On this target, a helical glutamate draws a cluster of binder side chains, arginines among them, and it is a good place to start learning the site. The target is a CXXX repeat peptide modification system protein from Bacteria, perhaps only one domain of it. The binder is a helical minibinder of 91 residues. Everything said here about structure or binding comes from computed models; nothing was measured.

Target sequence: MKREKVGVVTKEEGEEILKLYERKLALKEILPSLNSGLLSDEQKNELYEKVLLDTGRTNSAFQLWWDKKSSKYNWKFVENGQWTIDFDTNEIFLVTN
Starting design: ESLYDRLMRAIRRQAKDESDARYRRFIDRVVRKRREFEERLAELRRSRRGSDEEERELYEEFRAELLIEVALYFLETSWDAELRRELRRRR

Structure prediction before any mutation:
């Protein structure tokens, strides 16, 4: 695995994606918990549908952030590579196998 | 880092500030549920009938309650406000 620094984003930009990332992770924990038996079938169905919608919107916003920032900063790209961010430094890395 | 700590941080990051009424209501509800869990756990441990399975079930109930509160907070403060603004703009 090869990891190369290809950019850095602003503090504000890093805060945006961190907010989305933490929401994304929380929603992943929430979905299975809705089957816990604490909710009636009706409550479960209503809440589940809304959480799924929020999850989809969150995932879309997360991807949109990457699309916008990669376009703004024109980071180095390779077909089998992935970009990652260090949330402490706001540095962007290209990860390849 | 515990699930509790991670979820509390995620909620804090979503809130505008610590004085937000929705954030404060969320905190008040979660703190109360945690106290109730701790009291029930202490009662279970005083009982000679308590078991590892009963303690696990009690924790899973608390965990589910916490995650439901987080979901309700997200939905209360979520994309619905943005969607409503968009619809008003089209009018």

That glutamate is the target's Glu22. In the starting model, the binder's Arg9 and Arg13 form salt bridges with it and the binder's Ala10 packs against it, all three from helix 1. Further along, the target's Glu29 pairs with the binder's Arg6 and Arg63. Between these charges lies a greasy stretch, the target's Ala26, Leu27 and Ile30, covered largely by Phe74 on the binder's helix 3. Each mutant below is compared with the baseline, the best design so far, which at first is the starting design.

Q: Does the mutant with methionine in place of Val70 and aspartate in place of Leu72 tend to improve or spoil binding to the target?
A: It is predicted to spoil it, by a large margin, so the baseline stays. Both positions are on the binder's helix 3. Val70 packs on the target's Ile30, while Met70 finds no lasting partner. Leu72 only grazes the target's Leu47, and Asp72 does little more there and at Lys50. The whole pose moves, and Arg63 loses its salt bridge with the target's Glu29. A charged side chain beside nonpolar Leu47 may be part of the problem, but the swaps came together and neither can be singled out.

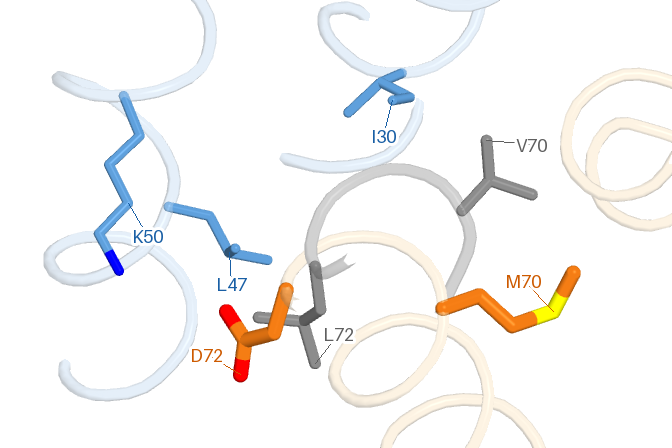
Methionine in place of Val70 and aspartate in place of Leu72, with the old side chains in gray, the new ones in orange and the target's Ile30, Leu47 and Lys50 in blue. Throughout, dashed lines are the polar contacts of just the one model drawn; the text follows the consensus of the predictions, so the two can differ.

Q: Is the mutant with threonine in place of Ala10 and valine in place of Ala71 worse at binding than the baseline?
A: Yes, much worse by prediction, and the baseline is unchanged. On the swapped positions alone this is surprising: Thr10 still packs on the target's Glu22, and Val71 keeps Ile30 and adds Leu47. The binder shifts, though, and Arg63 again loses its salt bridge with the target's Glu29, while Leu67 leaves that same residue. The lost charge pair may explain some of the drop; which swap causes the shift is unknown.

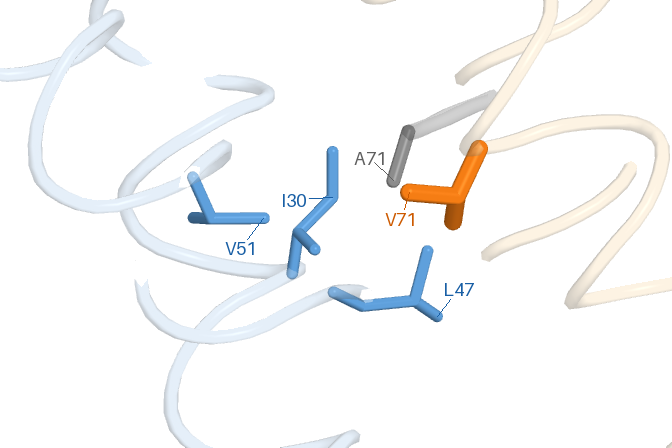
Valine in place of Ala71, shown with the target's Ile30, Leu47 and Val51.

Q: Does binding to the target get worse or better with lysine in place of Arg13?
A: Worse, most likely, and by a lot, so the baseline stands. Arg13, on the binder's helix 1, packs on the target's Leu18, Lys19 and Glu22 and forms a salt bridge with Glu22. With Lys13 the model no longer settles on a reliable placement. Lysine keeps the positive charge, so charge alone does not seem to be enough here; the contacts do not show what else is missing.

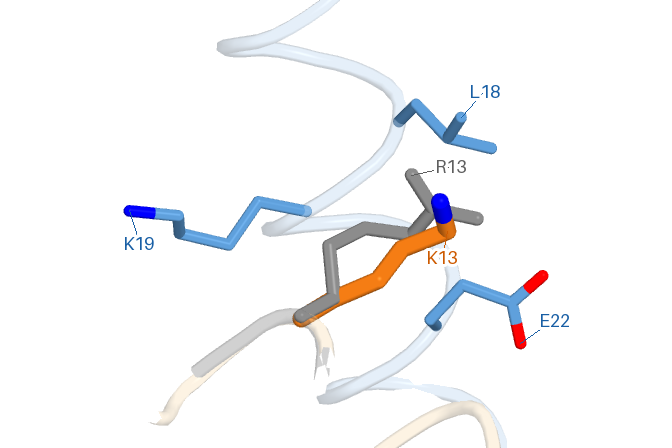
Lysine in place of Arg13, shown with the target's Leu18, Lys19 and Glu22.

Q: Does the mutant with glycine in place of both Arg13 and Ala71 tend to improve or spoil binding?
A: It is expected to spoil it badly, and the baseline is kept. The model gives no dependable pose. Glycine has no side chain, so it can neither pair with the target's Glu22 as Arg13 does nor pack on the target's Ile30 as Ala71 does. That is a likely reason, though the two losses cannot be weighed separately.

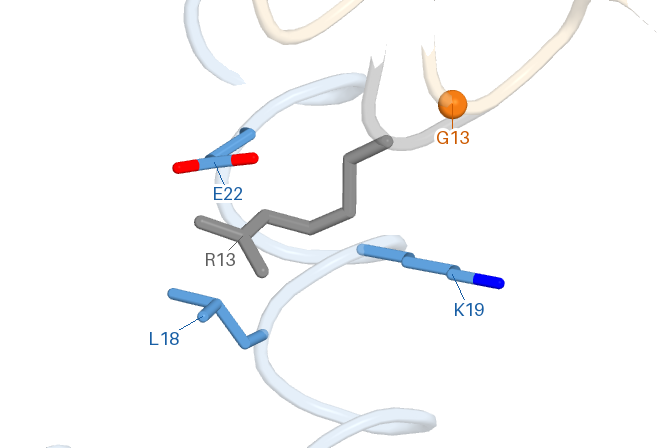
Glycine in place of Arg13, shown with the target's Leu18, Lys19 and Glu22.

Q: Is the mutant with aspartate in place of Phe74 worse at binding than the baseline?
A: Yes, far worse in the predictions, and the baseline does not change. Phe74 packs on the target's Arg23, Ala26, Leu27 and Ile30, and its backbone hydrogen-bonds to Arg23. With Asp74 the placement becomes unreliable. The probable reason is that a small charged group cannot replace a large aromatic ring against a mostly nonpolar patch.

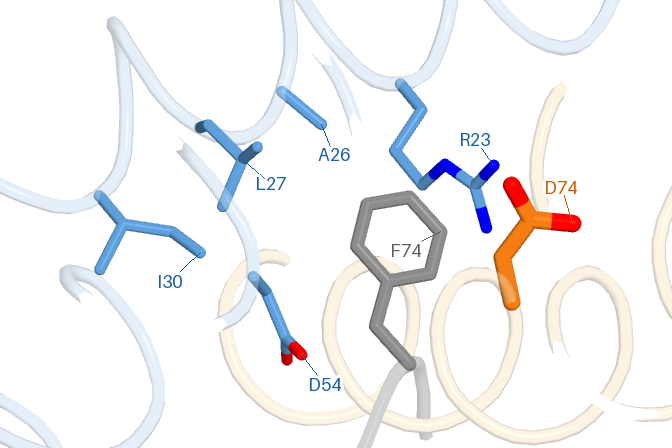
Aspartate in place of Phe74, shown with the target's Arg23, Ala26, Leu27, Ile30 and Asp54.

Q: Does binding get worse or better with glutamine in place of Arg13 and lysine in place of Ser78?
A: Worse, most likely, and again by a large step, leaving the baseline in place. Neither new side chain gets a trustworthy position. Gln13 is polar but uncharged, so it cannot form the salt bridge that Arg13 has with the target's Glu22, which probably hurts. Ser78, in a binder loop, only brushes the target's Arg23 and Asp54, and the share owed to Lys78 cannot be separated out.

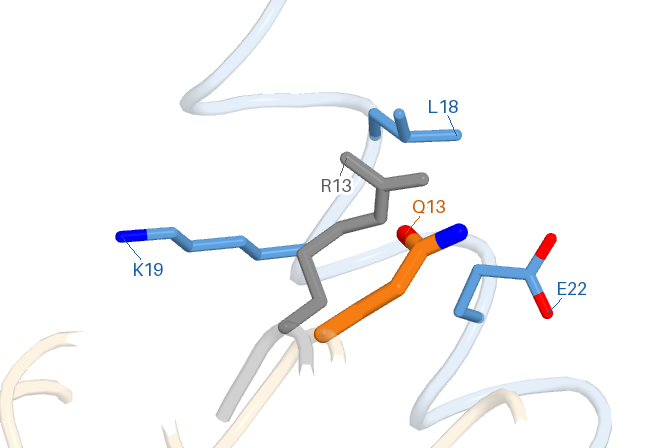
Glutamine in place of Arg13, shown with the target's Leu18, Lys19 and Glu22.

Q: Does the mutant with lysine in place of Gln14 and valine in place of Ile68 tend to improve or spoil binding?
A: The models say it spoils it, heavily, and the baseline remains. On helix 1, Gln14's side chain hydrogen-bonds to the target's Arg23 and to the backbone of its Lys19. On helix 3, Ile68 packs on the target's Leu38 and Leu39. The mutant has no settled pose. One plausible cause is the new positive charge of Lys14 near the target's Lys19 and Arg23, though the trimmed side chain at 68 could also contribute.

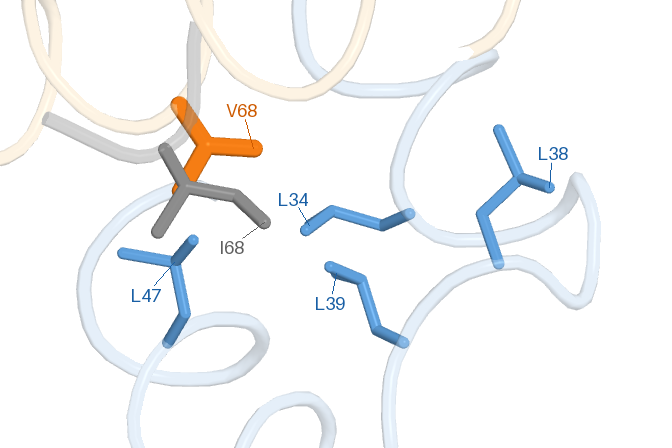
Valine in place of Ile68, shown with the target's Leu34, Leu38, Leu39 and Leu47.

Q: Is the mutant with aspartate in place of Leu75 and glycine in place of Ser78 worse at binding than the baseline?
A: No, it is predicted to be better, and it becomes the new baseline. Leu75, late in helix 3, packs on the target's Lys50 and Asp54. Asp75 keeps Lys50 and adds a salt bridge with it, a likely source of the gain. Gly78 still only skims the target's Arg23. Nearby, Ala71 and Leu72 now pack on the target's Leu47, and Trp79 on its Leu20, while Leu3 loosens from Glu29. The share due to each swap is not known.

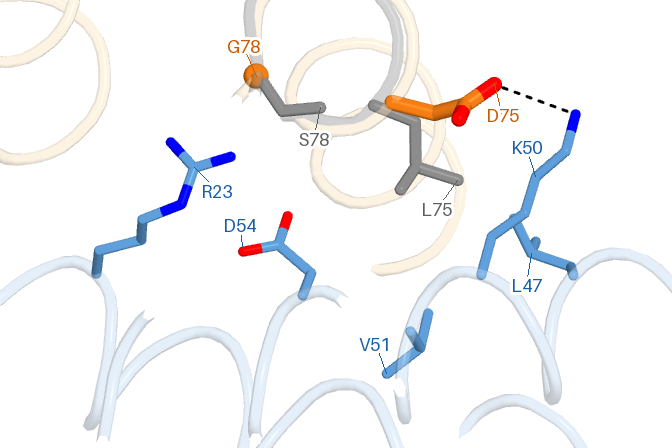
Aspartate in place of Leu75 and glycine in place of Ser78, shown with the target's Arg23, Leu47, Lys50, Val51 and Asp54.

Q: Does binding get worse or better with arginine in place of Leu3?
A: Worse, most likely, so the baseline is not replaced. Leu3, near the start of helix 1, now hardly meets the target's Glu29, and Arg3 forms a salt bridge with it. Yet Ala71 gives up the target's Leu47, Phe74 its Ala26 and Trp79 its Leu20. The new charge pair, at a glutamate already served by other arginines, may not repay those nonpolar losses.

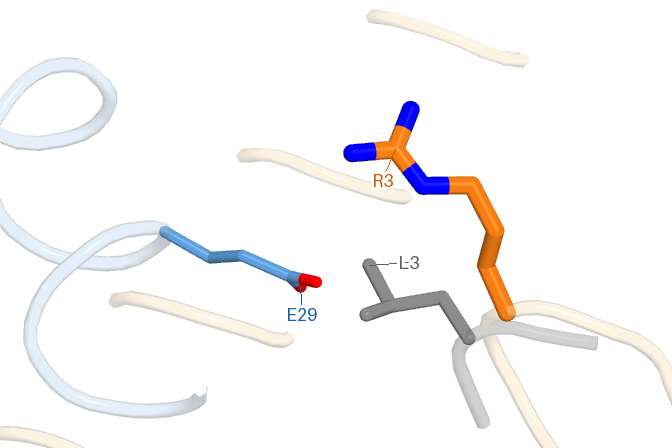
Arginine in place of Leu3, shown with the target's Glu29.

Q: Does the mutant with leucine in place of Gln14 tend to improve or spoil binding?
A: It is predicted to spoil it severely, and the baseline holds. This swap stands alone, so the result belongs to position 14. Gln14 hydrogen-bonds through its side chain to the target's Arg23 and to the backbone of Lys19. Leucine is of similar size but cannot hydrogen-bond through its side chain, which probably explains why the model loses a dependable pose.

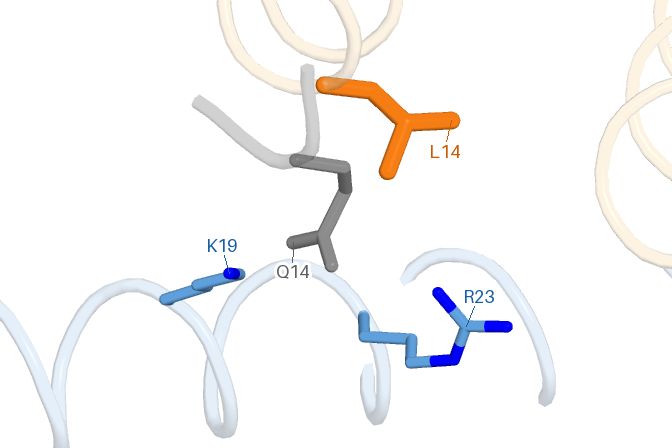
Leucine in place of Gln14, laid onto the earlier design's pose, shown with the target's Lys19 and Arg23.

Q: Is the mutant with phenylalanine in place of Leu7 and asparagine in place of Phe74 worse at binding than the baseline?
A: Yes, much worse as modelled, and the baseline carries on. Leu7 packs on the target's Ala26, close to where Phe74 covers Arg23, Ala26, Leu27 and Ile30. The mutant has no firm placement. Asparagine is small and polar, a poor stand-in for an aromatic ring on this patch, though the bulkier Phe7 may share the blame.

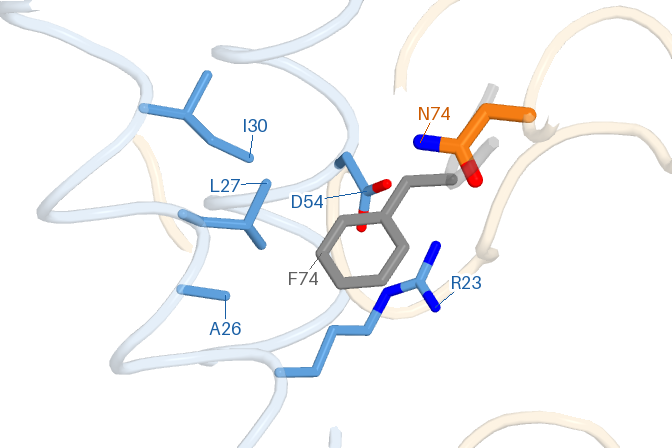
Asparagine in place of Phe74, laid onto the earlier design's pose, shown with the target's Arg23, Ala26, Leu27, Ile30 and Asp54.

Q: Does binding get worse or better with phenylalanine in place of Ala64?
A: Most likely neither; the two are predicted to be about equal, and the baseline is retained. Ala64, on helix 3, only skims the target's Ser33, Ser36 and Leu38. Phe64 packs on Ser33, Leu38 and Leu39, but Leu67 then leaves Ser33, and Ile68 leaves both leucines. The large ring seems to take over contacts its neighbors already made.

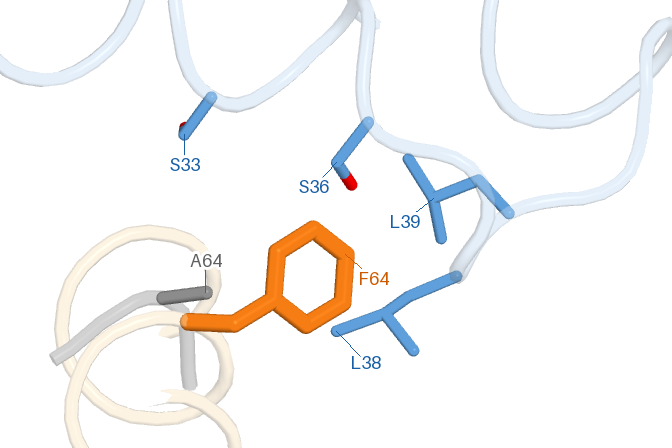
Phenylalanine in place of Ala64, shown with the target's Ser33, Ser36, Leu38 and Leu39.

Q: Does the mutant with glycine in place of Leu3 and phenylalanine in place of Glu61 tend to improve or spoil binding?
A: It tends to spoil it, according to the predictions, and the baseline stays put. Gly3 has no steady contact where Leu3 had a faint one with the target's Glu29. Phe61, at the helix 3 end of the interface, packs on the target's Leu38, which Glu61 scarcely reached. The contacts look no poorer overall, so they do not explain the drop.

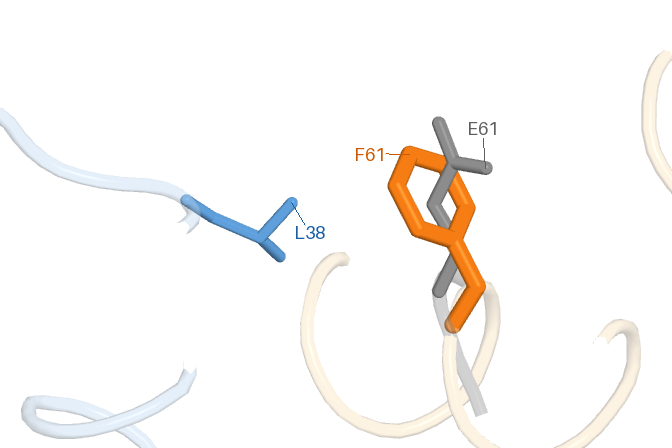
Phenylalanine in place of Glu61, shown with the target's Leu38.

Q: Is the mutant with valine in place of Arg13 and tryptophan in place of Asp75 worse at binding than the baseline?
A: Yes, worse by prediction, and the baseline is untouched. Val13 still packs on the target's Leu18 and Glu22, and Trp75 packs on its Glu46, Leu47 and Lys50. What disappears is two salt bridges, Arg13 with Glu22 and Asp75 with Lys50. Losing both charge pairs is the likely reason, with no way to rank them.

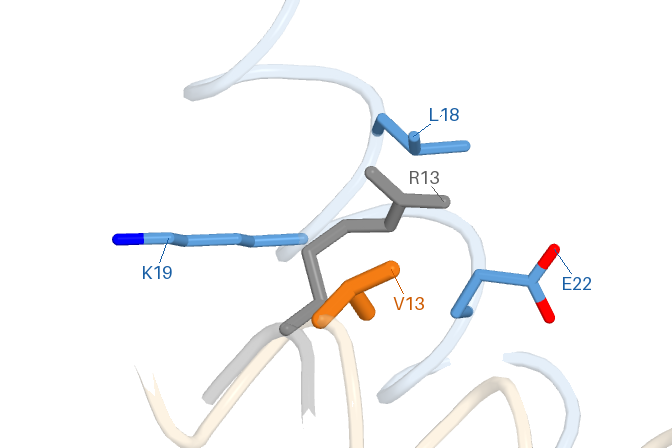
Valine in place of Arg13, shown with the target's Leu18, Lys19 and Glu22.

Q: Does binding get worse or better with methionine in place of Ala10?
A: Better, most likely, and this mutant becomes the baseline. Met10 packs on the target's Glu22, just as Ala10 does from helix 1. Around it, Arg9 loses its salt bridge with Glu22, and Arg13 and Gln14 no longer pack on Lys19. The listed contacts therefore do not account for the gain.

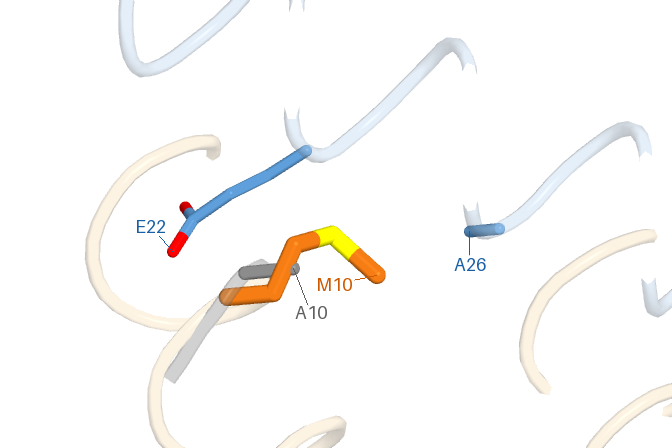
Methionine in place of Ala10, shown with the target's Glu22 and Ala26.

Q: Does the mutant with phenylalanine in place of Ala64 and leucine in place of Asp75 tend to improve or spoil binding?
A: It is expected to spoil it, by a wide margin, so the baseline is kept. The pose shifts: Phe64 lands on the target's Leu27, Val51 and Asp54, and Leu75 on its Leu25 and Glu29. Gln14 loses its hydrogen bond to the target's Arg23. Leucine cannot form the salt bridge Asp75 has with Lys50, a probable factor, but Phe64 may matter as well.

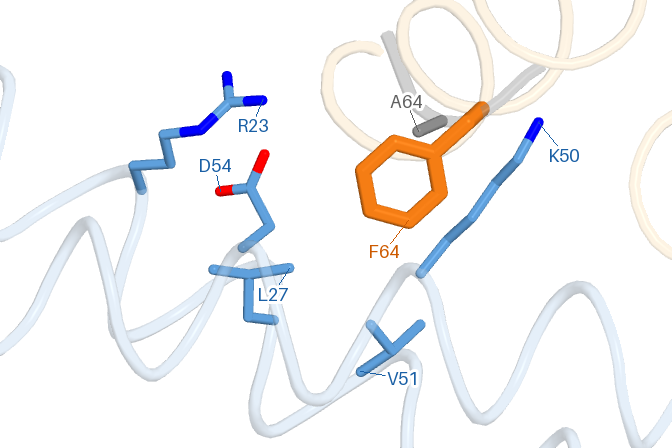
Phenylalanine in place of Ala64, with the old binder laid onto the new pose, shown with the target's Arg23, Leu27, Lys50, Val51 and Asp54.

Q: Is the mutant with phenylalanine in place of Ala64, on its own in this baseline, worse at binding?
A: Yes, worse in the predictions, and the baseline stays. Phe64 packs on the target's Ser33, Ser36, Leu38 and Leu39, but Glu65 and Ile68 come away from Leu38, and Leu67 from Ser33. As before Met10 was present, the ring probably crowds out its neighbors' contacts, this time at a net cost.

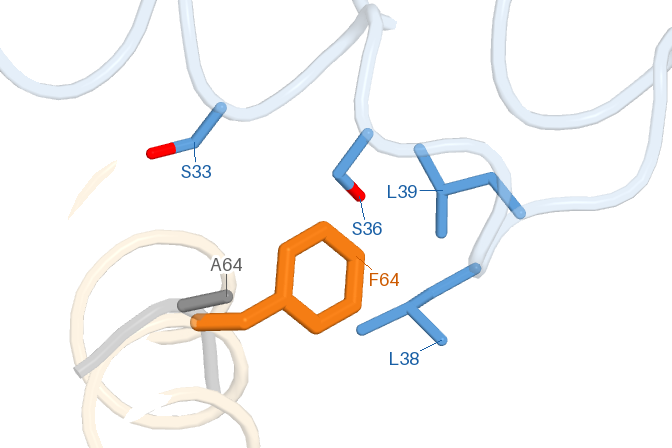
Phenylalanine in place of Ala64, shown with the target's Ser33, Ser36, Leu38 and Leu39.

The best design overall is thus the one with Met10, Asp75 and Gly78, predicted to be far better than the start.

Final design: ESLYDRLMRMIRRQAKDESDARYRRFIDRVVRKRREFEERLAELRRSRRGSDEEERELYEEFRAELLIEVALYFDETGWDAELRRELRRRR

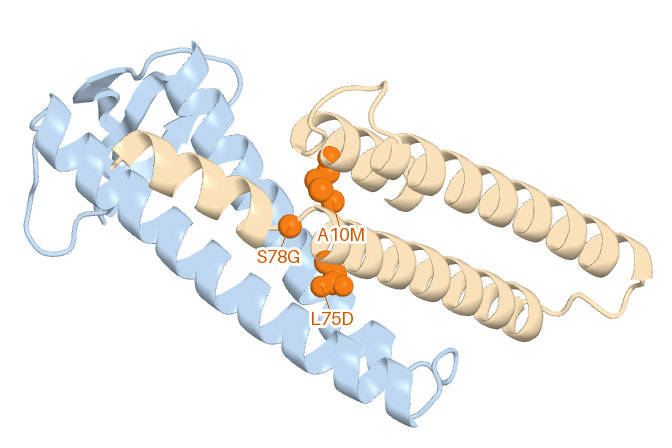
The whole final complex, with the target in pale blue, the binder in pale orange and the side chains that differ from the start as orange spheres.

What does this target want from a binder? The predictions favor arginine at 13, facing the target's Glu22: lysine alone fails badly, and glycine, glutamine and valine all lose ground alongside other swaps. They favor glutamine at 14, where leucine alone fails and lysine fails in company. Position 74 calls for a large aromatic side chain over Ala26, Leu27 and Ile30, not a small polar or charged one. Position 75 suits an acid that can pair with Lys50, though every test there came with a second swap. At 10, methionine is favored over alanine for reasons the contacts leave open. At 64, small is safer, since phenylalanine never helps. Arg6 and Arg63 pair with Glu29, and adding a third arginine at 3 does not help. Leu67, Ile68 and Val70 supply nonpolar cover for Ile30, Leu38 and Leu39. Above all, avoid judging a swap by its new contacts alone: several mutants gain some and are still predicted to bind less well.